Substitutions in a nanobody against a DivIVA domain-containing protein

Target, a DivIVA domain-containing protein from Bifidobacterium bifidum: MMTDMITSIQLDETPLRQSPQTKPGDRYRQQDVDTLLRLASFSLDHPNEKLALTAREIRTWGIPTTIYGYDKDEIDDLLDRIATTLEQLQSNGEETEAGR

Starting nanobody, numbered sequentially along the chain: QVQLQESGGGLVQAGDSLRLSCAASGRRIWNYDMGWFRQAPGKEREFVAASSLVTTYGDSVKGRFTISRNNAKNTVYLQMNSLKPEDTAVYYCVAARFDPRIIRTKAEQYDYWGQGTQVTVSS

This is the structural model for those sequences.
């Protein structure tokens, strides 16, 4: 429902903090998350631009892990909300073509 | 809505290195294009570096200067190596909302400007 959707403003206001890993692979590298979130934020505002990410691209984005970074579960949840939102925003514009 | 404050300028000798910092407040910079311009007395503002989807440098500083950022600290850096007297200028931190369609190398493409920090390189 509405709680699964996210706007670029809500994304911009989402607090993201780095912390040490508690087990191998449970922290994402900040630089790579920030790059993906920048592109995602642009995509939420411009869902039909060629440079906009798709849900598939977000869900398959390989993010390196590290010993100090963003919490993996928190980022995975955020990315899933973004991907779900983009699916809805992008499906409205392509029913007449086999576009992507 | 973004406020930018530069620091780290000063007087150095040719060949020295210097690191400038730019503290941002008001907004988190993770979704902003960030950059540096400089202005020597009597000259127009000159593009130095931009941090966006790709990193871009002005021709006169390429290979010597490196822009970097720490989004968690809301801070942008300019590492300046092999400084020359020609690098003497006021250095400005600049910002605009991230847009992957644009490579921002012109001063009018940035909405937010710091007050500047003086760098003086003596021979």
């Amino acid at each position: 429902m509405m709680t699964d959707m996210i706007t670029s403003i809500q994304l911009d206001e989402t607090p993201l903090r780095q912390s040490p890993q508690t087990k191998p692979g449970d922290r994402y590298r900040q630089q790579d998350v920030d790059t993906l979130l920048r592109l995602a934020s642009f995509s939420l505002d411009h869902p039909n631009e060629k440079l906009a990410l798709t849900a598939r691209e977000i869900r398959t984005w390989g993010i390196p892990t590290t010993i100090y970074g963003y919490d993996k579960d928190e980022i995975d949840d955020l990315l899933d909300r973004i991907a779900t939102t983009l699916e809805q925003l992008q499906s409205n514009g392509e029913e007449t073509e086999a576009g992507r | 809505q973004v406020q930018l404050q530069e620091s780290g300028g000063g007087l150095v000798q040719a060949g020295d290195s210097l690191r400038l910092s730019c503290a941002a407040s008001g907004r988190r910079i993770w979704n902003y294009d960030m950059g540096w311009f400089r202005q020597a007395p009597g000259k127009e503002r000159e593009f130095v570096a931009a941090s966006s989807l790709v990193t871009t440098y002005g021709d006169s500083v390429k290979g010597r200067f490196t822009i970097s950022r720490n989004n968690a600290k809301n801070t942008v850096y300019l590492q300046m190596n092999s400084l020359k007297p020609e690098d003497t200028a006021v250095y400005y931190c600049v910002a605009a909302r991230f847009d992957p369609r644009i490579i921002r190398t012109k001063a009018e493409q940035y909405d937010y400007w710091g007050q500047g920090t003086q760098v003086t390189v003596s021979s």

All structures here are models, and their binding effects are computed rather than measured.

1. Q: What does W30R, in CDR1, do to the starting nanobody? A: It is predicted to be helpful. The tryptophan lies against the target's L11, D12, L37 and R38. Arginine hydrogen-bonds to the L11 backbone and rests against D34 and L37, while the binder's R97 gains a hydrogen bond to the target's S41. A long, positive hydrogen-bond donor plausibly suits this site of backbone carbonyls and nearby acids. The mutant becomes the working design.

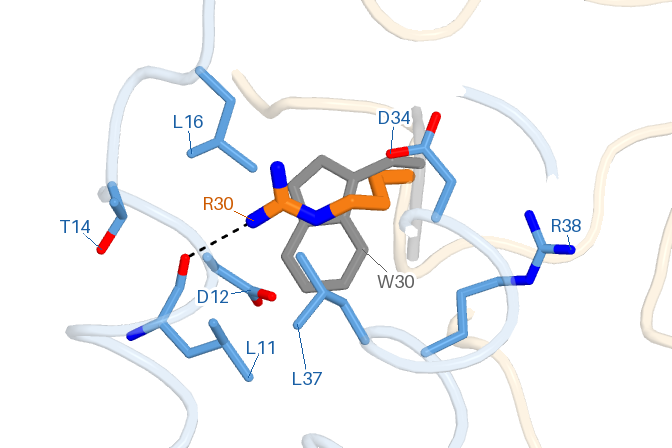
W30R among target residues L11, D12, D34, L37 and R38, with the old side chain gray, the new one orange and the target's residues blue. In every panel, a dashed line is a polar contact in that particular model; some don't hold up in repeat predictions, and the text doesn't count them.

2. Q: How does R101G, in CDR3, compare with the working design? A: It ranks lower. The arginine lies against the target's F42 and forms a salt bridge with E49, whereas glycine only grazes L51. A new salt bridge from the binder's R27 to the target's E13 evidently does not make up for losing a side chain that offers both packing and charge. R101 stays.

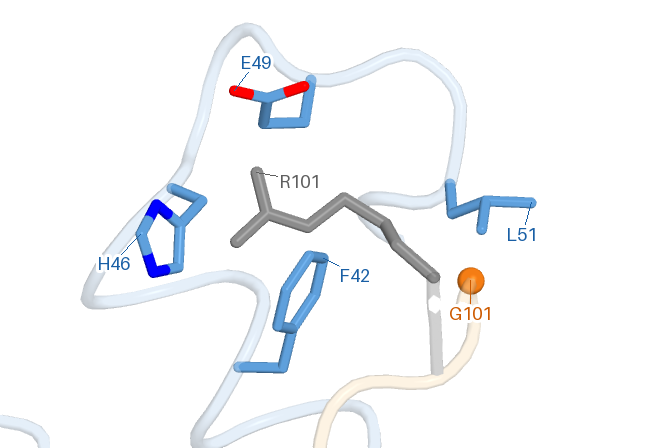
R101G with target residues F42, H46, E49 and L51.

3. Q: What happens with R30N/S52K, in CDR1 and CDR2? A: Predicted affinity falls sharply, and the mutant cannot be placed reliably on the target. Asparagine may be too short to reach the target's L11 backbone as R30 does. Lysine adds a positive charge near the target's R38, which S52 only brushes. Either could be responsible, and neither is kept.

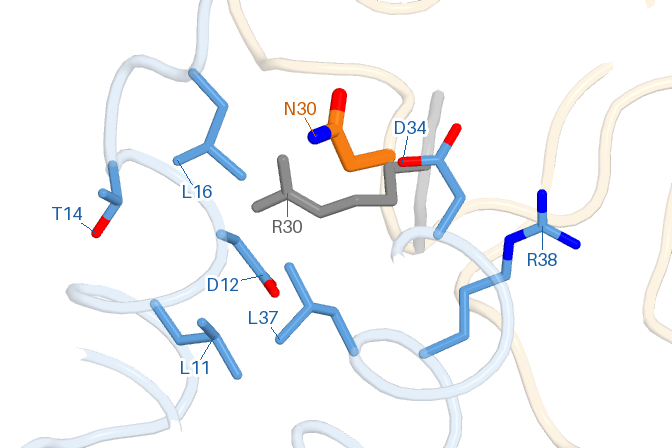
R30N with target residues L11, D12, D34, L37 and R38.

4. Q: How does V54G/F98W, in CDR2 and CDR3, fare? A: It is a better predicted binder. Position 54 makes no consistent contact with either side chain. At 98, tryptophan keeps phenylalanine's contacts with the target's R38 and L39 but gives up F42. Elsewhere, the binder's R28 engages the target's E13 and R30 bonds to the T14 backbone, while contacts with L37, L39 and D34 are lost by the binder's R30, L53 and N71, respectively. The gain may come from this resettling, though the substitutions cannot be credited separately. Both enter the working design.

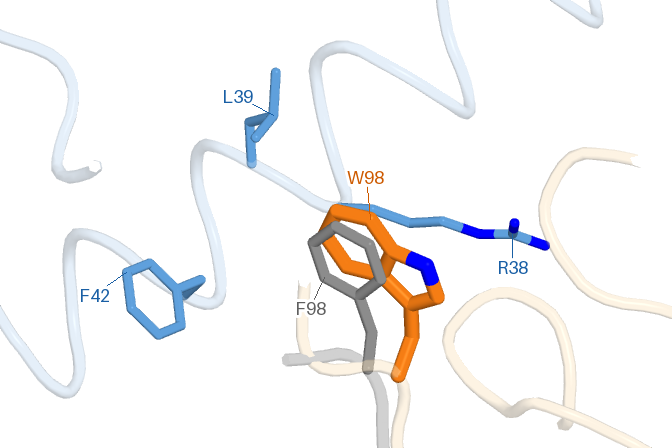
F98W with target residues R38, L39 and F42.

5. Q: What is the effect of R27Y/R28V in CDR1? A: It is predicted to be very harmful. R27 only skims the target's E13, and tyrosine makes no lasting contact. R28 has more to lose, since it hydrogen-bonds with E13 and lies against P15. Valine touches D12 and E13 without those bonds, and the binder's R30 also loses its bond to the D12 backbone. Removing positive charge beside this acidic stretch is a likely cost. Both arginines remain.

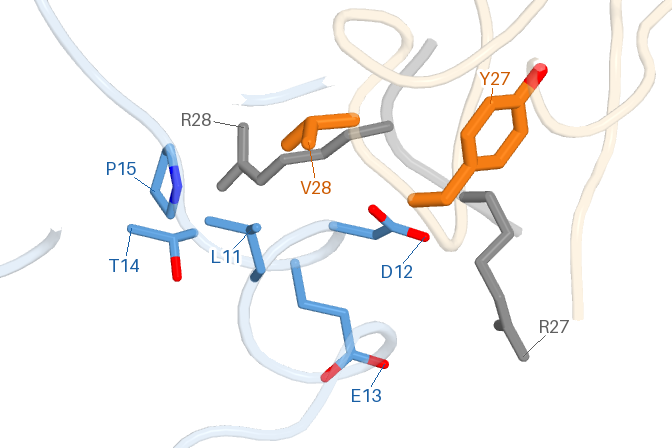
R27Y/R28V with target residues D12, E13, T14 and P15.

6. Q: Where does R30L/R101K rank? A: Far lower, with no dependable model of the complex. R30 now hydrogen-bonds to the target's backbone at L11, D12 and T14, which a leucine side chain cannot do. Lysine at 101 preserves the charge that pairs with the target's E49, though with a different reach and shape. Leucine is the more drastic change chemically, but its share is not isolated. The pair is dropped.

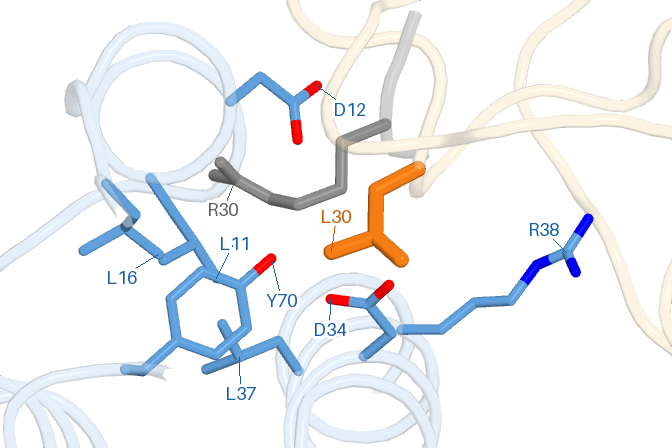
R30L with target residues L11, D12, L16, D34 and L37.

7. Q: What follows from R97M/D99N in CDR3? A: The mutant is much inferior by the score, and its position on the target is uncertain. R97 hydrogen-bonds to the target's S8 and S41 and forms salt bridges with D12 and D45. Methionine has length but lacks the charge and donors for that role. D99 has only slight contact with the target's F42, so R97M is the likelier cause, although D99N may contribute. Neither is adopted.

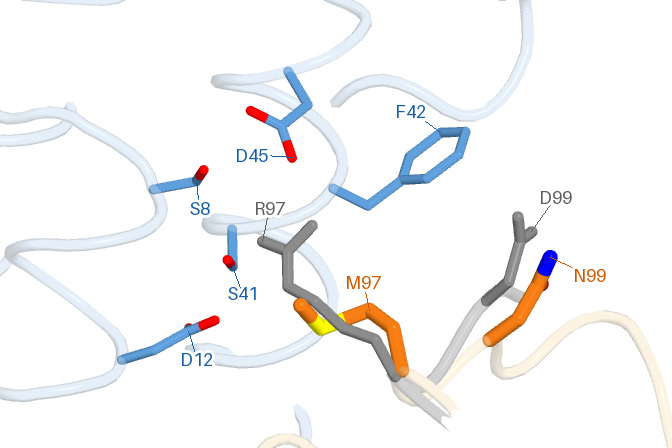
R97M/D99N laid onto the earlier design's pose, with target residues S8, D12, S41, F42 and D45.

8. Q: What does Y32S, in CDR1, do? A: It makes a far poorer predicted binder. The tyrosine hardly reaches the target's R38, serine has no consistent contact, and the binder's L53 loses touch with the target's T35. These small changes do not explain so large a drop. The aromatic ring may instead support the nanobody's own loops. Y32 is retained.

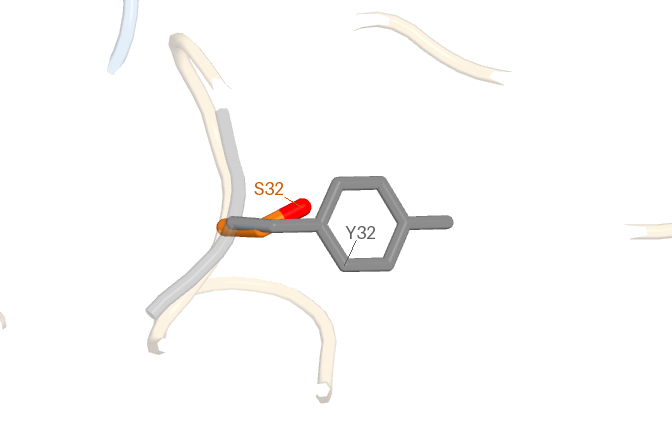
Y32S, with no target residue close enough to be drawn.

9. Q: How does T55N/A96G, in CDR2 and CDR3, compare? A: It ranks higher. Neither position makes a consistent contact with the target before or after, so contacts do not account for the gain. Glycine could give the backbone more freedom next to the binder's R97, and asparagine could favor a turn in CDR2, but these are conjectures. Both substitutions join the working design.

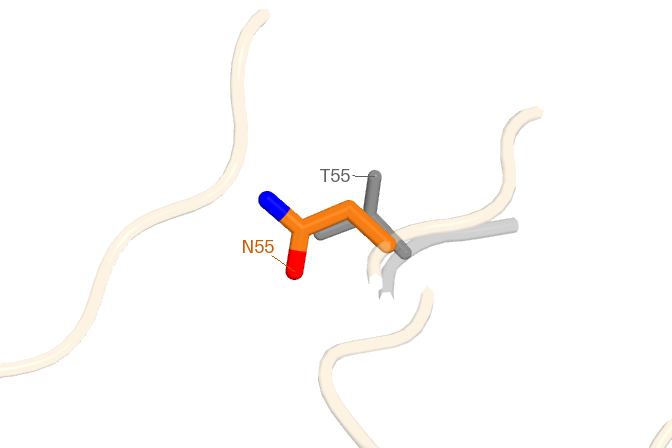
T55N, with no target residue close enough to be drawn.

10. Q: What comes of S52Y in CDR2? A: Predicted affinity drops steeply. Position 52 hydrogen-bonds to the target's R38 through its own backbone, and that bond survives. The neighboring L53, however, loses its contact with R38. The large ring adds no contact of its own and may push the loop out of shape. Serine stays.

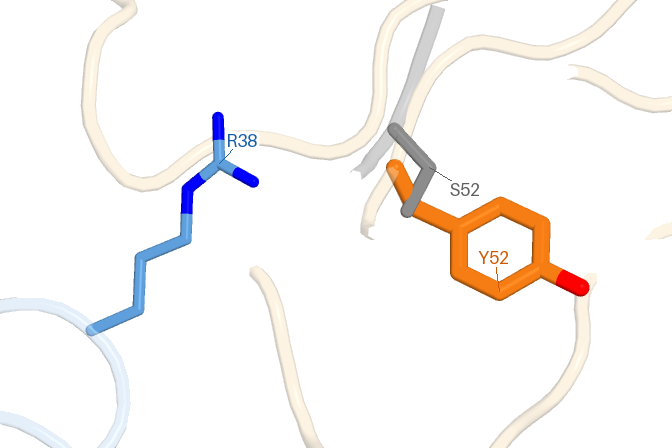
S52Y with target residue R38.

11. Q: How does R97P, in CDR3, affect the design? A: It is predicted to do great harm. Proline keeps none of the arginine's links to the target's S8, D12, S41 and D45. The binder's R30 also loses the target's L16, and L53 loses T35. This single substitution supports the view that R97 is an anchor, although proline may distort the backbone as well as remove the charge. It is rejected.

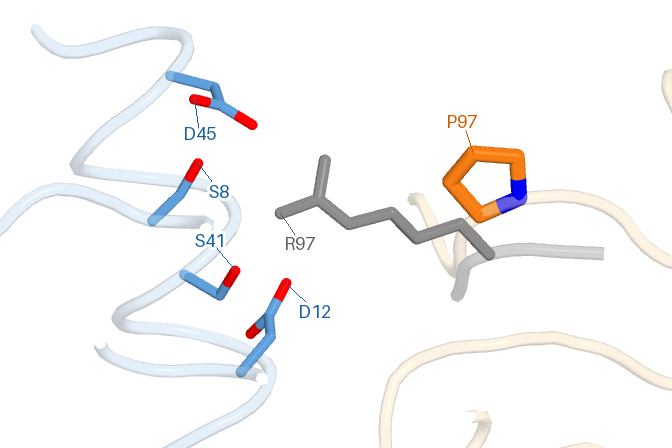
R97P with target residues S8, D12, S41 and D45.

12. Q: What happens when R30W/W98F restores the starting residues at these positions? A: The mutant ranks far lower. W30 lies against the target's L11, D12, L37 and R38, but lacks arginine's hydrogen bonds to the target backbone. F98 regains the target's F42, and the binder's R28 shifts from E13 to the backbone of D12 and T14. The result agrees with mutant 1 in favoring arginine at 30, without isolating the effect at 98. R30 and W98 are kept.

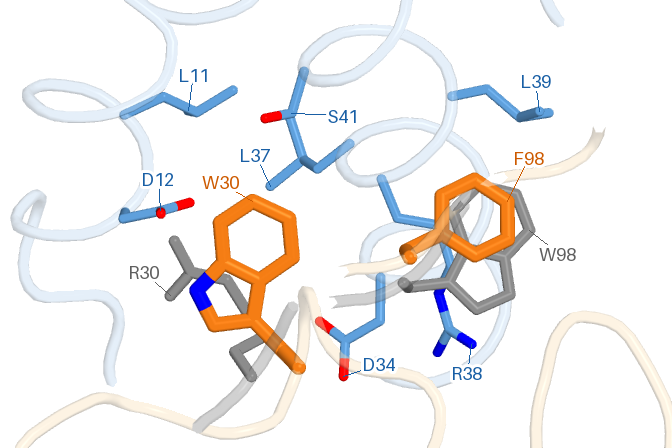
R30W/W98F with target residues L11, D12, L37, R38 and L39.

13. Q: And how does R30W/P100V fare? A: It is a poorer predicted binder. This time tryptophan bonds to the target's D12 backbone, but arginine's bonds to L11 and T14 are missing. In CDR3, valine keeps proline's contacts with the target's F42 and L51 and adds L39. The binder's R101 gains a hydrogen bond to the target's H46, while S52 loses its bond to R38. The drop is smaller than in mutant 12, but the backgrounds differ at both 98 and 100, so valine's own effect is unknown. The working design is unchanged.

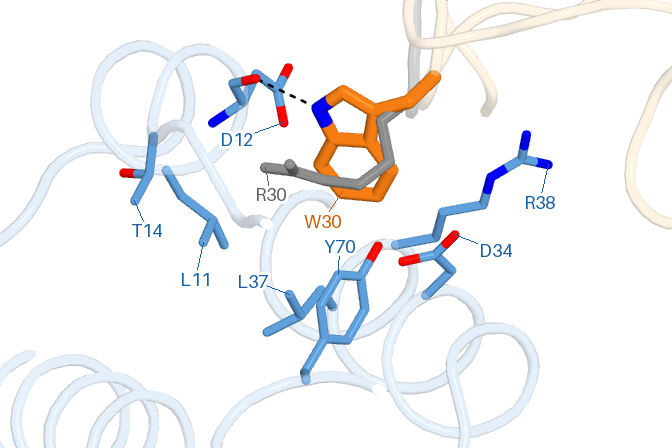
R30W with target residues L11, D12, T14, L37 and R38.

14. Q: What is the result of R27K/R28H in CDR1? A: The mutant is inferior by the score. Lysine brushes the target's E13 much as R27 does. Histidine still touches E13 but lacks R28's hydrogen bonds and its contact with P15, and the binder's R97 loses its bond to the target's S8. A shorter, mostly neutral residue at 28 probably suits this acidic stretch less well. The penalty is milder than in mutant 5, perhaps because some positive charge remains. Neither substitution is carried forward.

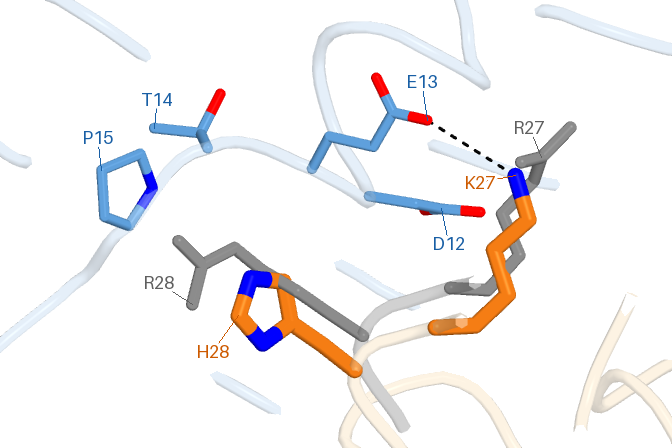
R27K/R28H with target residues D12, E13, T14 and P15.

15. Q: How does Y32S/L53Y, in CDR1 and CDR2, compare? A: It ranks much lower and yields no trustworthy placement. L53 normally fits against the target's T35 and R38, where tyrosine might be too bulky. Y32S is already very costly alone in mutant 8, however, so little can be concluded about position 53. Both are discarded.

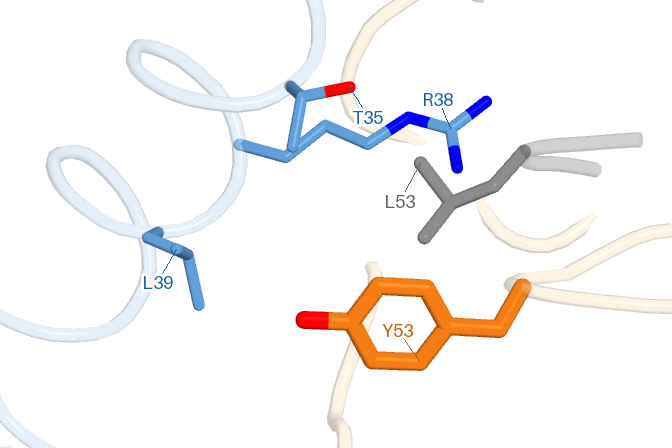
L53Y with target residues T35, R38 and L39.

16. Q: What does R27I/W98T do? A: Predicted affinity falls a long way. Isoleucine gives up R27's charge and its faint contact with the target's E13. Threonine reaches the target's R38 but not L39, and is probably too small to cover the surface beneath tryptophan. The binder's P100 and R101 pick up the target's L39 and L51, respectively, but R28 loses P15 and a bond to E13, and N31 stops resting against R38. The cost cannot be divided between the substitutions, and the working design stands.

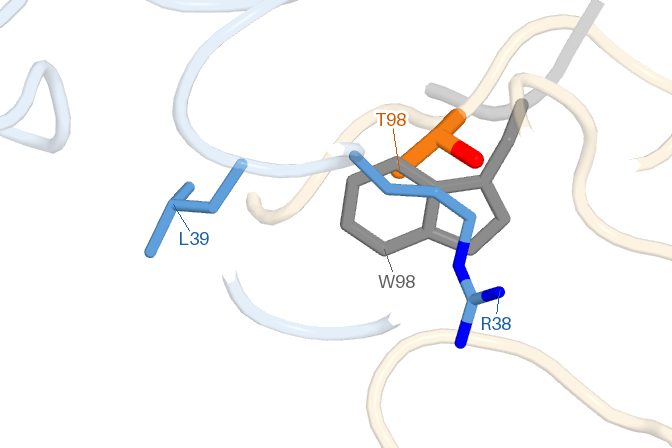
W98T with target residues R38 and L39.

17. Q: What is the effect of R28L/R30K in CDR1? A: The mutant is a much poorer predicted binder. Leucine keeps a main-chain bond and contact with the target's E13, but loses the bond to the E13 backbone and the contact with P15. Lysine still bonds to the target's backbone at D12 and T14, yet misses L11, L16 and D34. Arginine's broad, flat tip appears to do more at 30 than supply charge, although R28L may carry much of the penalty. Neither is kept.

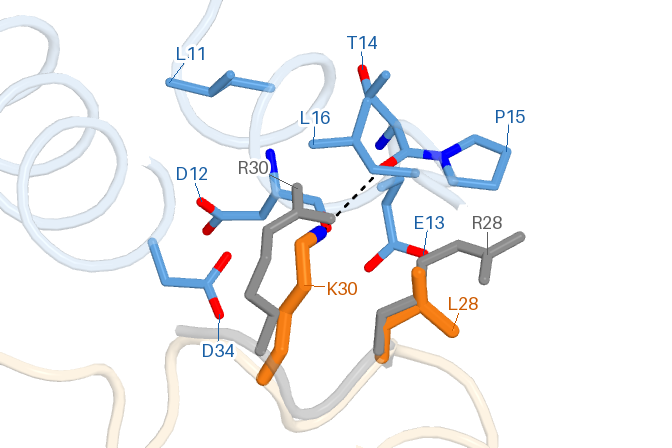
R28L/R30K with target residues L11, D12, E13, T14, P15, L16 and D34.

18. Q: Where does R30Y/W98D rank? A: Far below the working design, and no reliable complex emerges. Tyrosine's hydroxyl is unlikely to reproduce R30's bonds along the target backbone. Aspartate could in principle pair with the target's R38, but it replaces the large ring covering R38 and L39 with a small charged group. Both explanations remain inferences, and the mutant is set aside.

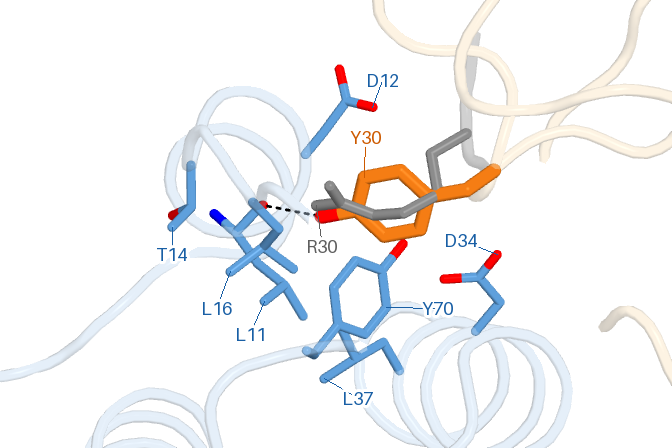
R30Y with target residues L11, D12, T14, L16 and D34.

19. Q: What comes of S52Q/W98Y, in CDR2 and CDR3? A: It is predicted to be strongly harmful. Tyrosine keeps tryptophan's contacts with the target's R38 and L39 and adds F42. Glutamine retains the main-chain bond to R38, but the binder's L53 loses its contact with that residue, just as with S52Y. The repeat suggests that larger side chains fit poorly at 52, though W98Y may also contribute. The working design stays as it is.

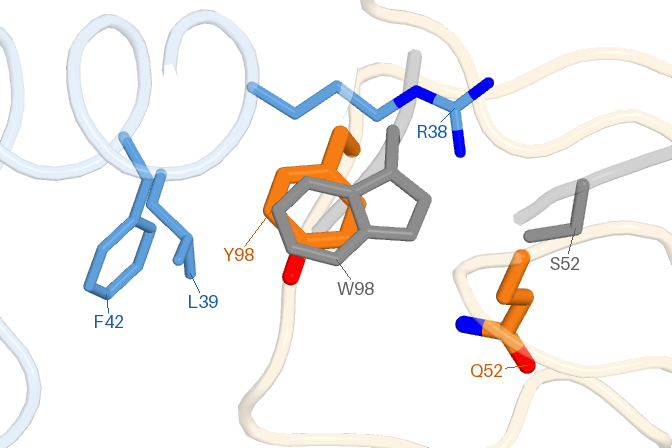
S52Q/W98Y with target residues R38, L39 and F42.

The best design overall is mutant 9, which carries W30R/V54G/T55N/A96G/F98W. It ranks far higher than the starting nanobody, and its interface is modelled with confidence.

Final sequence: QVQLQESGGGLVQAGDSLRLSCAASGRRIRNYDMGWFRQAPGKEREFVAASSLGNTYGDSVKGRFTISRNNAKNTVYLQMNSLKPEDTAVYYCVAGRWDPRIIRTKAEQYDYWGQGTQVTVSS

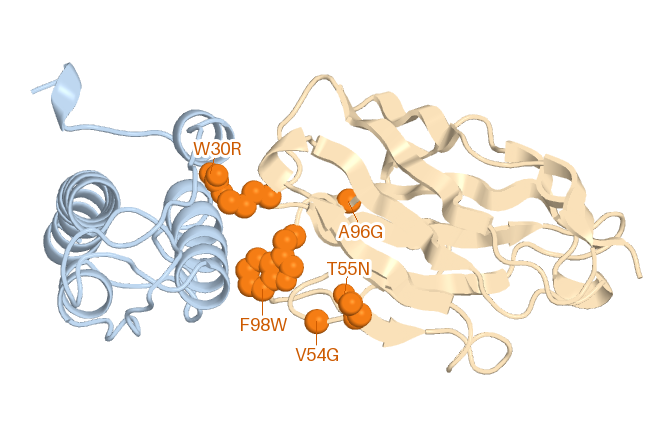
The whole final complex, with the target pale blue, the binder pale orange and the side chains that differ from the start as orange spheres.

For this target, the predictions favor arginines that meet its acidic residues and exposed backbone. The binder's R30 bonds to the target backbone at L11, D12 and T14, while R97 links S8, D12, S41 and D45, and R101 pairs with E49. Each has support from a single substitution. The binder's R28, against the target's E13 and P15, also appears valuable, though it is only changed in pairs, and N31 adds hydrogen bonds to the target's D12 and S41.

The surface around the target's R38, L39, F42 and L51 appears to suit nonpolar cover: a large aromatic at binder position 98, tryptophan in the best design, and a compact residue such as proline at 100. In CDR2, the predictions favor a small serine at 52, with L53 resting against the target's T35 and R38.

They argue against replacing the interface arginines, enlarging position 52, or putting a small polar residue at 98. They also favor keeping the binder's Y32 despite its slight contact. G54, N55 and G96 arrive in higher-ranking pairs without any consistent target contact, so their individual value remains unresolved.